# Shaping a nanobody against a DUF6527 family protein

A tryptophan on a β-strand marks this site on a DUF6527 family protein from Gammaproteobacteria. Around it lie acidic and aliphatic side chains, flanked by loops.

Target sequence: MIWLARIWAAIRKVVSRWFETELRTYRVEGDTLPKYIHSNHLIHLVDDGESWSAAFMCPCGCGDVLEVALIKNARQSWTLSVDAENRPTLHPSIWRTTGCRSHFWIRKGHIHWCGKTG

Starting nanobody (VHH): QVQLQESGGGLVQAGGSLTLSCAVSGLTYLTNVMGWFRQAPGKEREFVAAINWLLDDTYYTDSVKGRFTISRDNAKNTVFLQMNSLKPEDTAVYYCAAGRTLKPSKYPLEEKYTYWGQGTQVTVSS

Here is the predicted structure of the unmutated complex.
Amino acid sequence: MIWLARIWAAIRKVVSRWFETELRTYRVEGDTLPKYIHSNHLIHLVDDGESWSAAFMCPCGCGDVLEVALIKNARQSWTLSVDAENRPTLHPSIWRTTGCRSHFWIRKGHIHWCGKTG
Amino acid sequence: QVQLQESGGGLVQAGGSLTLSCAVSGLTYLTNVMGWFRQAPGKEREFVAAINWLLDDTYYTDSVKGRFTISRDNAKNTVFLQMNSLKPEDTAVYYCAAGRTLKPSKYPLEEKYTYWGQGTQVTVSS
Repeated sequence: MIWLARIWAAIRKVVSRWFETELRTYRVEGDTLPKYIHSNHLIHLVDDGESWSAAFMCPCGCGDVLEVALIKNARQSWTLSVDAENRPTLHPSIWRTTGCRSHFWIRKGHIHWCGKTG
Repeated sequence: QVQLQESGGGLVQAGGSLTLSCAVSGLTYLTNVMGWFRQAPGKEREFVAAINWLLDDTYYTDSVKGRFTISRDNAKNTVFLQMNSLKPEDTAVYYCAAGRTLKPSKYPLEEKYTYWGQGTQVTVSS
């Protein structure tokens, strides 16, 4: 009985990872974002050698595309780091003040929710 | 897709004021920069003002500085151009335009704006 419960817990962990959003970073050169952004992509927009913005689908499923400034003179700016597997980390958290009002971190391509969903 | 609809144009006497509005619908990340352009009869379309919501800055052509104010109400998805101290040379069709995030030096460049409204006529009588 104890062994079956451990097996079930291990299976649940593996299965839950299969359904998690895992983001990969794609660099786009120039001043134009792609018309369509896949739900598993974070677009890193670079123009004239400067990191301008990061754009991605809101992970709550509302269908909105979010764009955060990477340029440091913006009203609010974020820091993007990308690991060897192209997984993005954004700092600080994303807290929407309109729309679905989601609040989350992006760390190593994974979404970490800050409490209640929308 | 983004759609833009201007309103608020009309006839006004010199020294008067008008507020132009631009209703914005569609994908919001394609409208982080909004601009106003104008075209007088027989002239090329020229830049008037821009607002960059992402960078929280505005930019104006020299001839309208201190007289015109661009603003944005994100709750209403509407961009405004408040035009004060109007002059006969401000007479033109005014166009609202939308683009993605740009460097400030690119705000006056028409080719950087992907979506355009149909225009609203402003006539300033002497």

All structures and outcomes here come from computation, not measurement. Residues are numbered sequentially along each chain, without an antibody numbering scheme. Each mutant is made from, and compared with, the baseline: the best design so far. The first baseline is the starting nanobody, which has no reliable modelled pose.

## Mutant 1

Following W53F/R100K/K103E, how does the binder compare with the baseline? It is predicted to bind worse. The replacements shrink a CDR2 aromatic, swap one CDR3 cation for another and reverse a CDR3 charge. Neither design docks convincingly, so contacts cannot explain the difference.

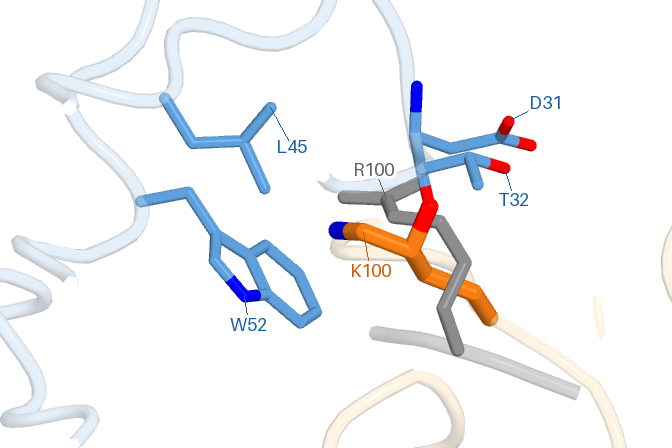
R100K, with the old binder overlaid on the new pose, shows the old side chain in gray, the new in orange and target Asp31, Thr32, Leu45 and Trp52 in blue. The close-ups each come from a single predicted structure, whose polar contacts are dashed; the text counts only contacts that most of the models share.

## Mutant 2

Is L27A/L30N/K103R likely to harm binding? No, it is predicted to help greatly, and this mutant becomes the baseline.

A defined pose appears. In CDR1, Asn30 rests against target Leu33 and hydrogen-bonds to its backbone, while Ala27 makes no lasting contact. In CDR3, Arg103 forms a salt bridge with target Asp47 and lies against target Trp52. Arginine's flat, charged tip suits an acid beside an aromatic ring, though the gain belongs to the three replacements together.

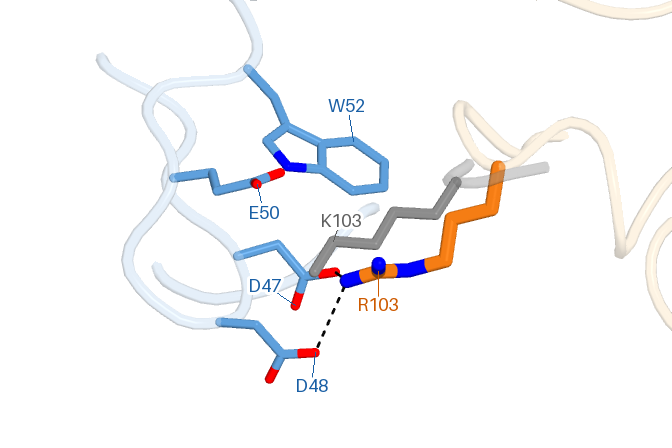
K103R is shown with target Asp47, Asp48, Glu50 and Trp52.

## Mutant 3

Is Y29E/R100I predicted to be the better binder? No, it is predicted to be far worse, and no reliable pose remains.

In the baseline, CDR1's Tyr29 packs against target Leu33, Lys35, Ile37 and Val65 and hydrogen-bonds to the Pro34 backbone. Glutamate probably fits that greasy patch poorly. Binder Arg100 pairs with target Glu67, bonds to the Asp31 backbone and touches Leu33. Isoleucine can make neither polar link.

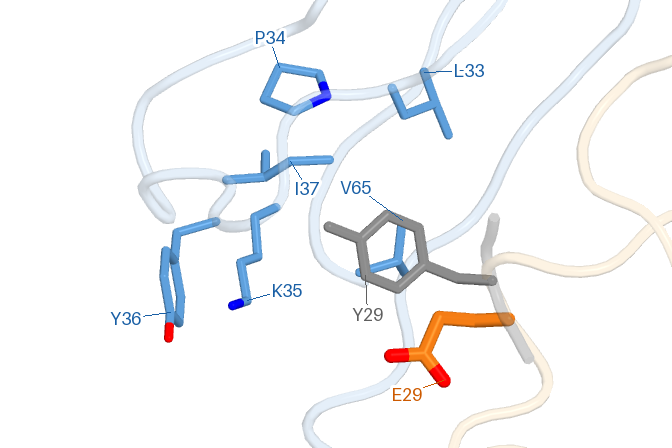
Y29E is overlaid on the earlier pose beside target Leu33, Pro34, Lys35, Ile37 and Val65.

## Mutant 4

Is R100L/L102D worse at binding than the baseline? Yes, far worse in the prediction, with no dependable pose. Leucine removes Arg100's charge, while aspartate replaces the CDR3 leucine that lies against target Trp52. Both changes plausibly disfavor an acidic surface with a hydrophobic center.

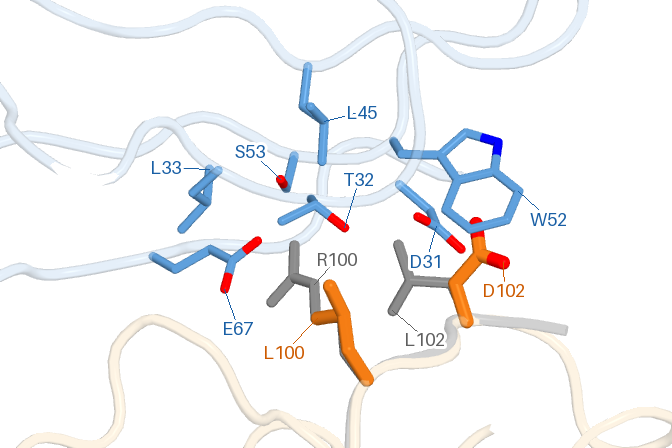
R100L/L102D is overlaid on the earlier pose near target Asp31, Leu45, Trp52 and Glu67.

## Mutant 5

Does N30L/D57S/R103K give the target a stronger partner? No, a much weaker one is predicted, and the pose is lost.

Binder Asp57 in CDR2 has no lasting contact to give up, and the other two replacements restore starting residues. Leucine lacks Asn30's hydrogen-bonding amide, and lysine keeps Arg103's charge without its flat tip. This suggests that Asn30, Arg103 or both matter.

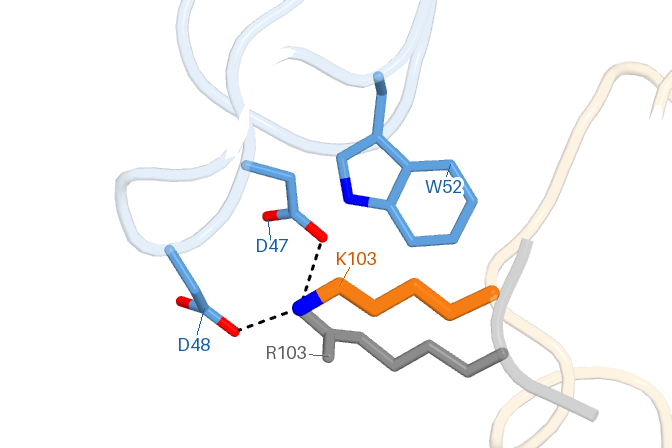
R103K is shown with target Asp47, Asp48 and Trp52.

## Mutant 6

Up, down or flat: predicted binding after L54G/R100S? Sharply down, without a credible pose. Leu54 in CDR2 normally covers target Glu67, Val68 and Ala69, and glycine has no side chain to do so. Serine also gives up Arg100's salt bridge.

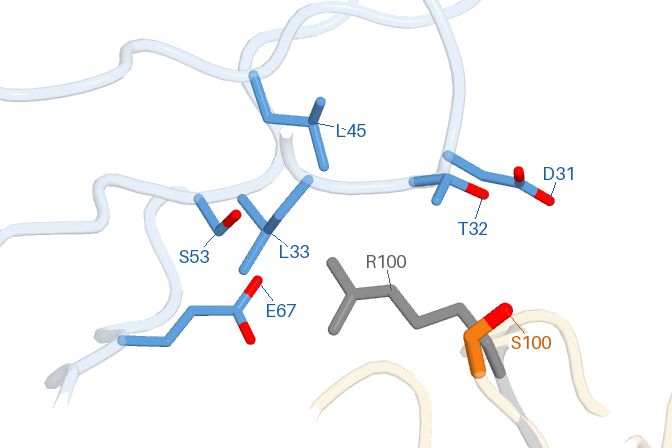
R100S is overlaid on the earlier pose near target Asp31, Leu33 and Glu67.

## Mutant 7

Following D56Y/L102K, how does the binder compare with the baseline? It is predicted to bind worse.

Tyr56 in CDR2 touches target Arg75 and Gln76 but forfeits Asp56's salt bridge to Arg75, and binder Leu55 loses its backbone hydrogen bond to that arginine. Lys102 keeps contact with target Trp52 and pairs with Asp47, while binder Arg103 loses that same pairing. The new salt bridge seems merely to displace an existing one.

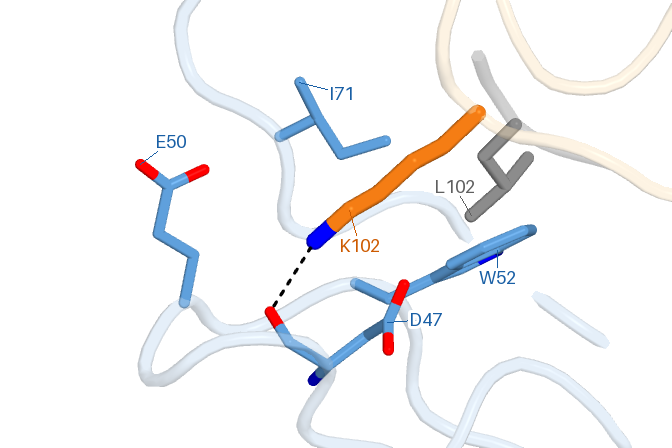
L102K is shown with target Asp47, Glu50, Trp52 and Ile71.

## Mutant 8

Is L54N/R103M likely to harm binding? Yes, severe harm is predicted, and the binder no longer docks reliably. Asparagine puts a polar group where Leu54 packs on the target strand, and methionine cannot form Arg103's salt bridge to target Asp47. Either could be responsible.

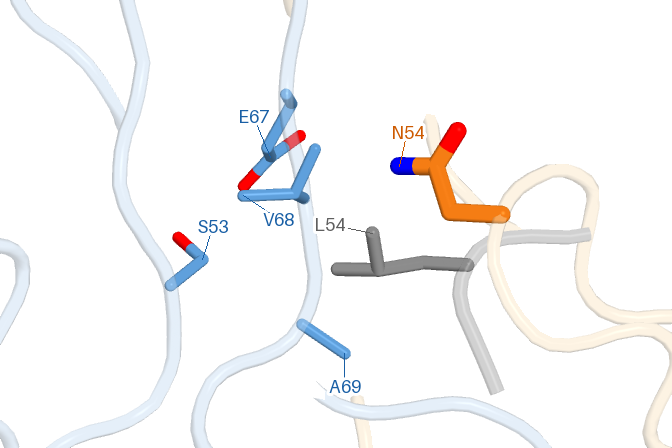
L54N is overlaid on the earlier pose beside target Ser53, Glu67, Val68 and Ala69.

## Mutant 9

Is D56P/R100S predicted to be the better binder? No, it is predicted to be worse.

Pro56 only grazes target Asn73, and Ser100 only brushes Arg100's former partners, so both salt bridges go. Binder Asn30 also leaves target Leu33. New links, including binder Lys106 to target Asp31, apparently fail to compensate. A pose survives with Ser100 here, which hints that Gly54 contributes to the collapse of mutant 6.

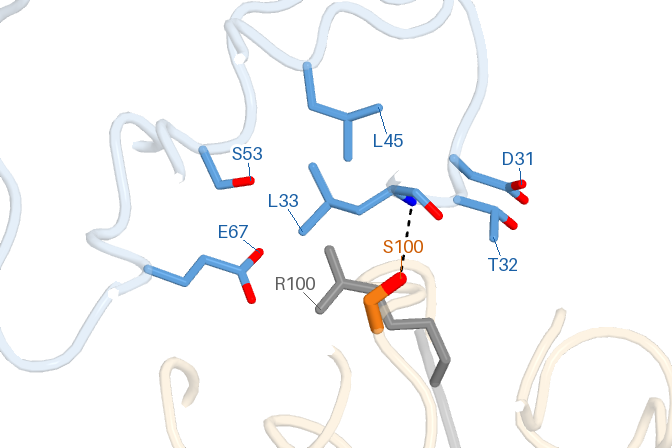
R100S is shown with target Asp31, Thr32, Leu33 and Glu67.

## Mutant 10

Is Y29K/L54F worse at binding than the baseline? Yes, it is predicted to be worse.

Lys29 abandons the tyrosine's patch and merely skims target Gly63, and binder Asn30 loses its hold too. Phe54 keeps the leucine's contacts and adds target Trp52 and Ser53, but binder Leu55 loses its backbone bond to target Arg75. Wider CDR2 packing does not appear to offset these losses.

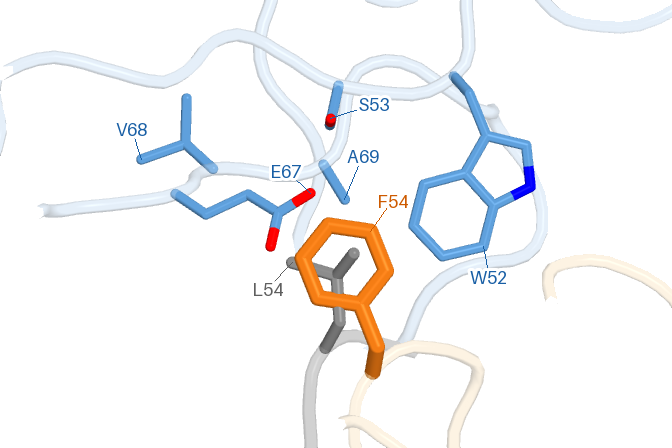
L54F is shown with target Trp52, Ser53, Glu67, Val68 and Ala69.

## Mutant 11

Does L54F/D56L give the target a stronger partner? No, a weaker one is predicted.

Phe54 adds contact with target Ser53, while Leu56 touches target Arg75 without the aspartate's charge pairing. Binder Leu55 gains target Trp52 but loses its backbone bond to Arg75. That happens in both Phe54 mutants, so the larger ring may nudge CDR2 out of place.

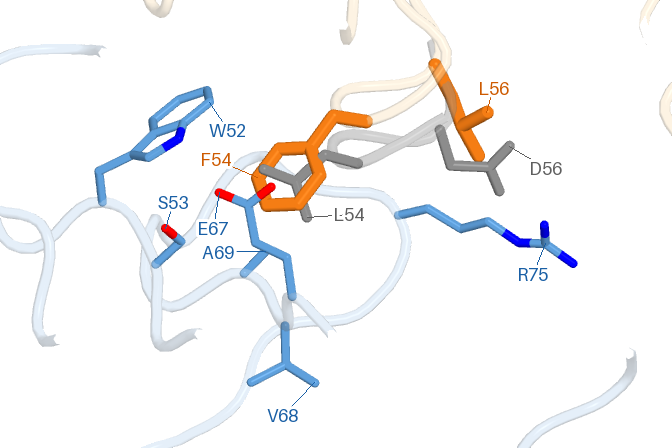
L54F/D56L is shown with target Trp52, Ser53, Glu67, Val68, Ala69 and Arg75.

## Mutant 12

Up, down or flat: predicted binding after V33I/T101S? Up, and this mutant becomes the baseline.

Neither binder position 33 in CDR1 nor 101 in CDR3 holds a steady target contact, before or after. Binder Leu102, however, now also packs against target Asp31. The replacements may adjust how the loops sit, but the contacts offer little further explanation.

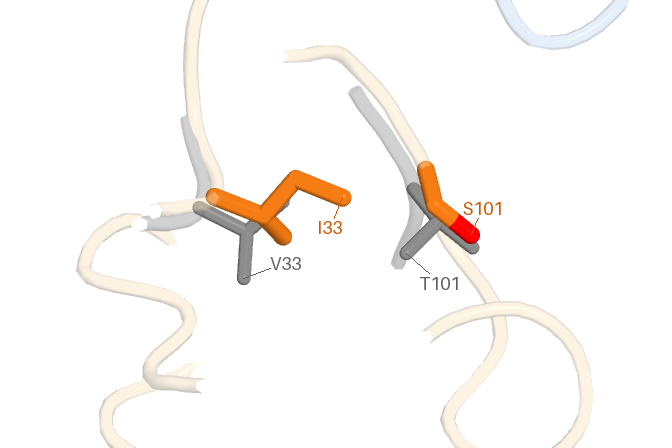
V33I/T101S is shown, with no target residue close enough to draw.

## Mutant 13

Following L102Y/K112R, how does the binder compare with the baseline? It is predicted to bind far worse.

Arg112 in CDR3 preserves the lysine's salt bridge to target Asp31. Tyr102 keeps target Asp31 and Trp52, trades Asp47 for Leu45 and Ser53, and hydrogen-bonds to Ser53 and Glu67. These contacts do not explain the drop, although the ring may be too bulky here.

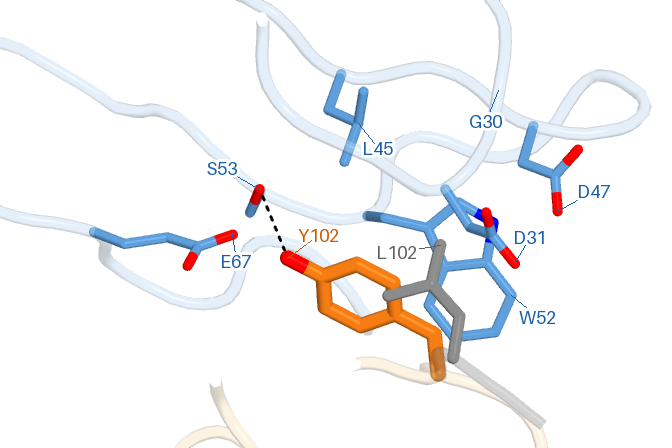
L102Y is shown with target Asp31, Leu45, Asp47, Trp52, Ser53 and Glu67.

## Mutant 14

Is Y29M/L54K likely to harm binding? Yes, great harm is expected, and no trustworthy pose remains. Methionine is hydrophobic but lacks Tyr29's ring and hydroxyl, and the tyrosine now bonds to the backbone of both target Pro34 and Lys35. Lysine puts a charge where Leu54 covers target Val68 and Ala69, probably another poor match.

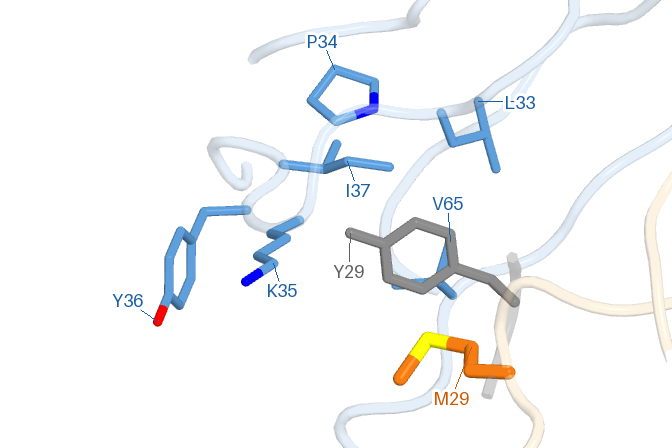
Y29M is shown with target Leu33, Pro34, Lys35, Ile37 and Val65.

## Mutant 15

Is N30S/L102V predicted to be the better binder? No, it is predicted to be far worse.

Ser30 loses the asparagine's packing and hydrogen bond to target Leu33, and binder Tyr29 slips off target Ile37. Val102 retains target Asp31 and Trp52 but not Asp47. Both new side chains may simply be too short.

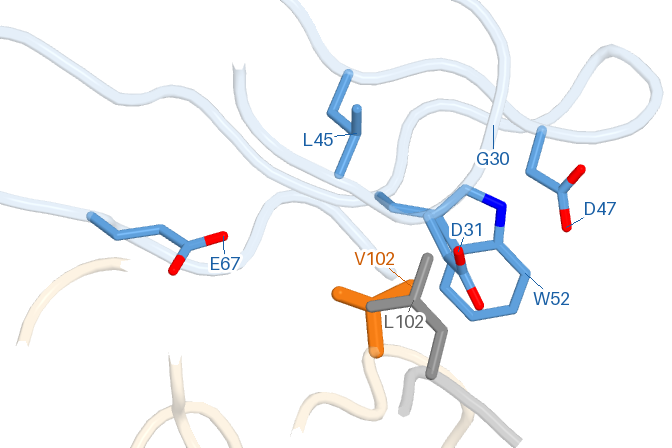
L102V is shown with target Asp31, Leu45, Asp47 and Trp52.

## Mutant 16

Is A27L/K106G worse at binding than the baseline? No, it is predicted to be better, and it becomes the baseline.

Neither position, in CDR1 and CDR3 respectively, steadily touches the target in either design, so contacts leave the gain unexplained. Glycine might let CDR3 bend more comfortably. The return of Leu27 suggests that Ala27 is dispensable to the advance in mutant 2.

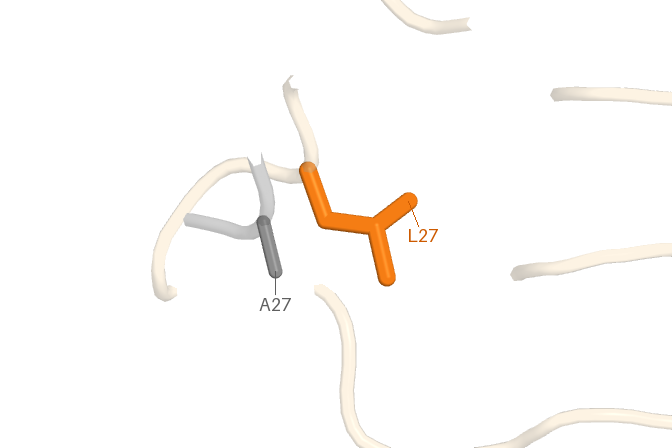
A27L is shown, with no target residue near enough to draw.

## Mutant 17

Does L102I/R103I give the target a stronger partner? No, a weaker one is predicted.

Ile102 keeps target Asp31 and Trp52 but misses Leu45 and Asp47, which the baseline's leucine reaches. Ile103 still touches the tryptophan but cannot pair with Asp47, and binder Leu55 loses its tryptophan contact. Hydrophobicity alone seems insufficient without the matching shape and charge.

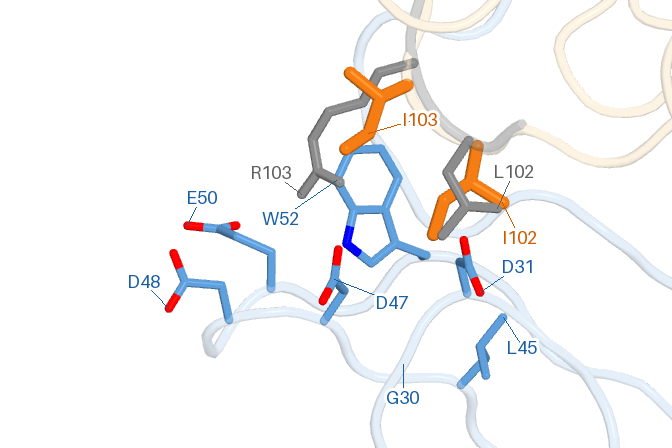
L102I/R103I is shown with target Asp31, Leu45, Asp47 and Trp52.

## The resulting design

Mutant 16 is the best overall, carrying L30N/V33I/T101S/K103R/K106G relative to the start. It has a confidently modelled interface and is predicted to bind far better than the starting nanobody.

Final sequence: QVQLQESGGGLVQAGGSLTLSCAVSGLTYNTNIMGWFRQAPGKEREFVAAINWLLDDTYYTDSVKGRFTISRDNAKNTVFLQMNSLKPEDTAVYYCAAGRSLRPSGYPLEEKYTYWGQGTQVTVSS

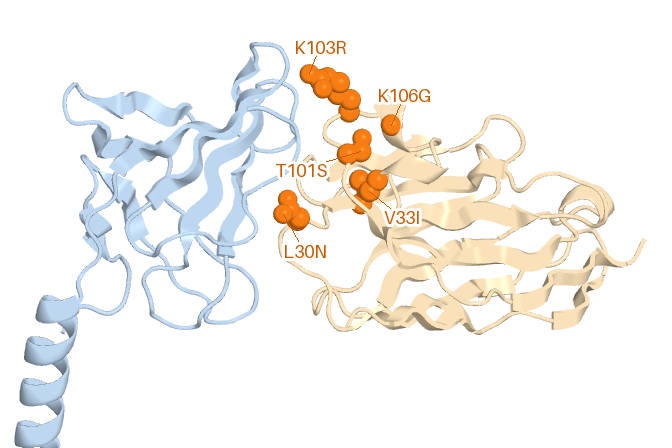
The final complex shows the target in pale blue, the binder in pale orange and side chains that differ from the start as orange spheres.

## What this target wants

Because replacements are always tested together, preferences at single positions are inferences.

In CDR1, the predictions favor Tyr29, an aromatic that hydrogen-bonds while covering target Leu33, Ile37 and Val65, and Asn30, an amide that reaches the target's Leu33 backbone.

In CDR2, they favor aliphatic Leu54 against target Glu67 to Ala69, and Leu55 against target Trp52 and Ala74, with its backbone bonded to Arg75. Acidic Asp56 pairs with that same arginine.

In CDR3, they favor cations facing the target's acids: Arg100 with Glu67, Arg103 with Asp47 and Lys112 with Asp31. Binder Leu102 joins Arg103 against target Trp52. Away from direct contact, the binder pairs Ile33/Ser101 and Leu27/Gly106 are also favored.

The predictions argue against removing these salt bridges, putting charges at binder positions 29, 54 or 102, shortening Asn30, or changing the size or branching of Leu54 and Leu102, even when a larger side chain adds contacts.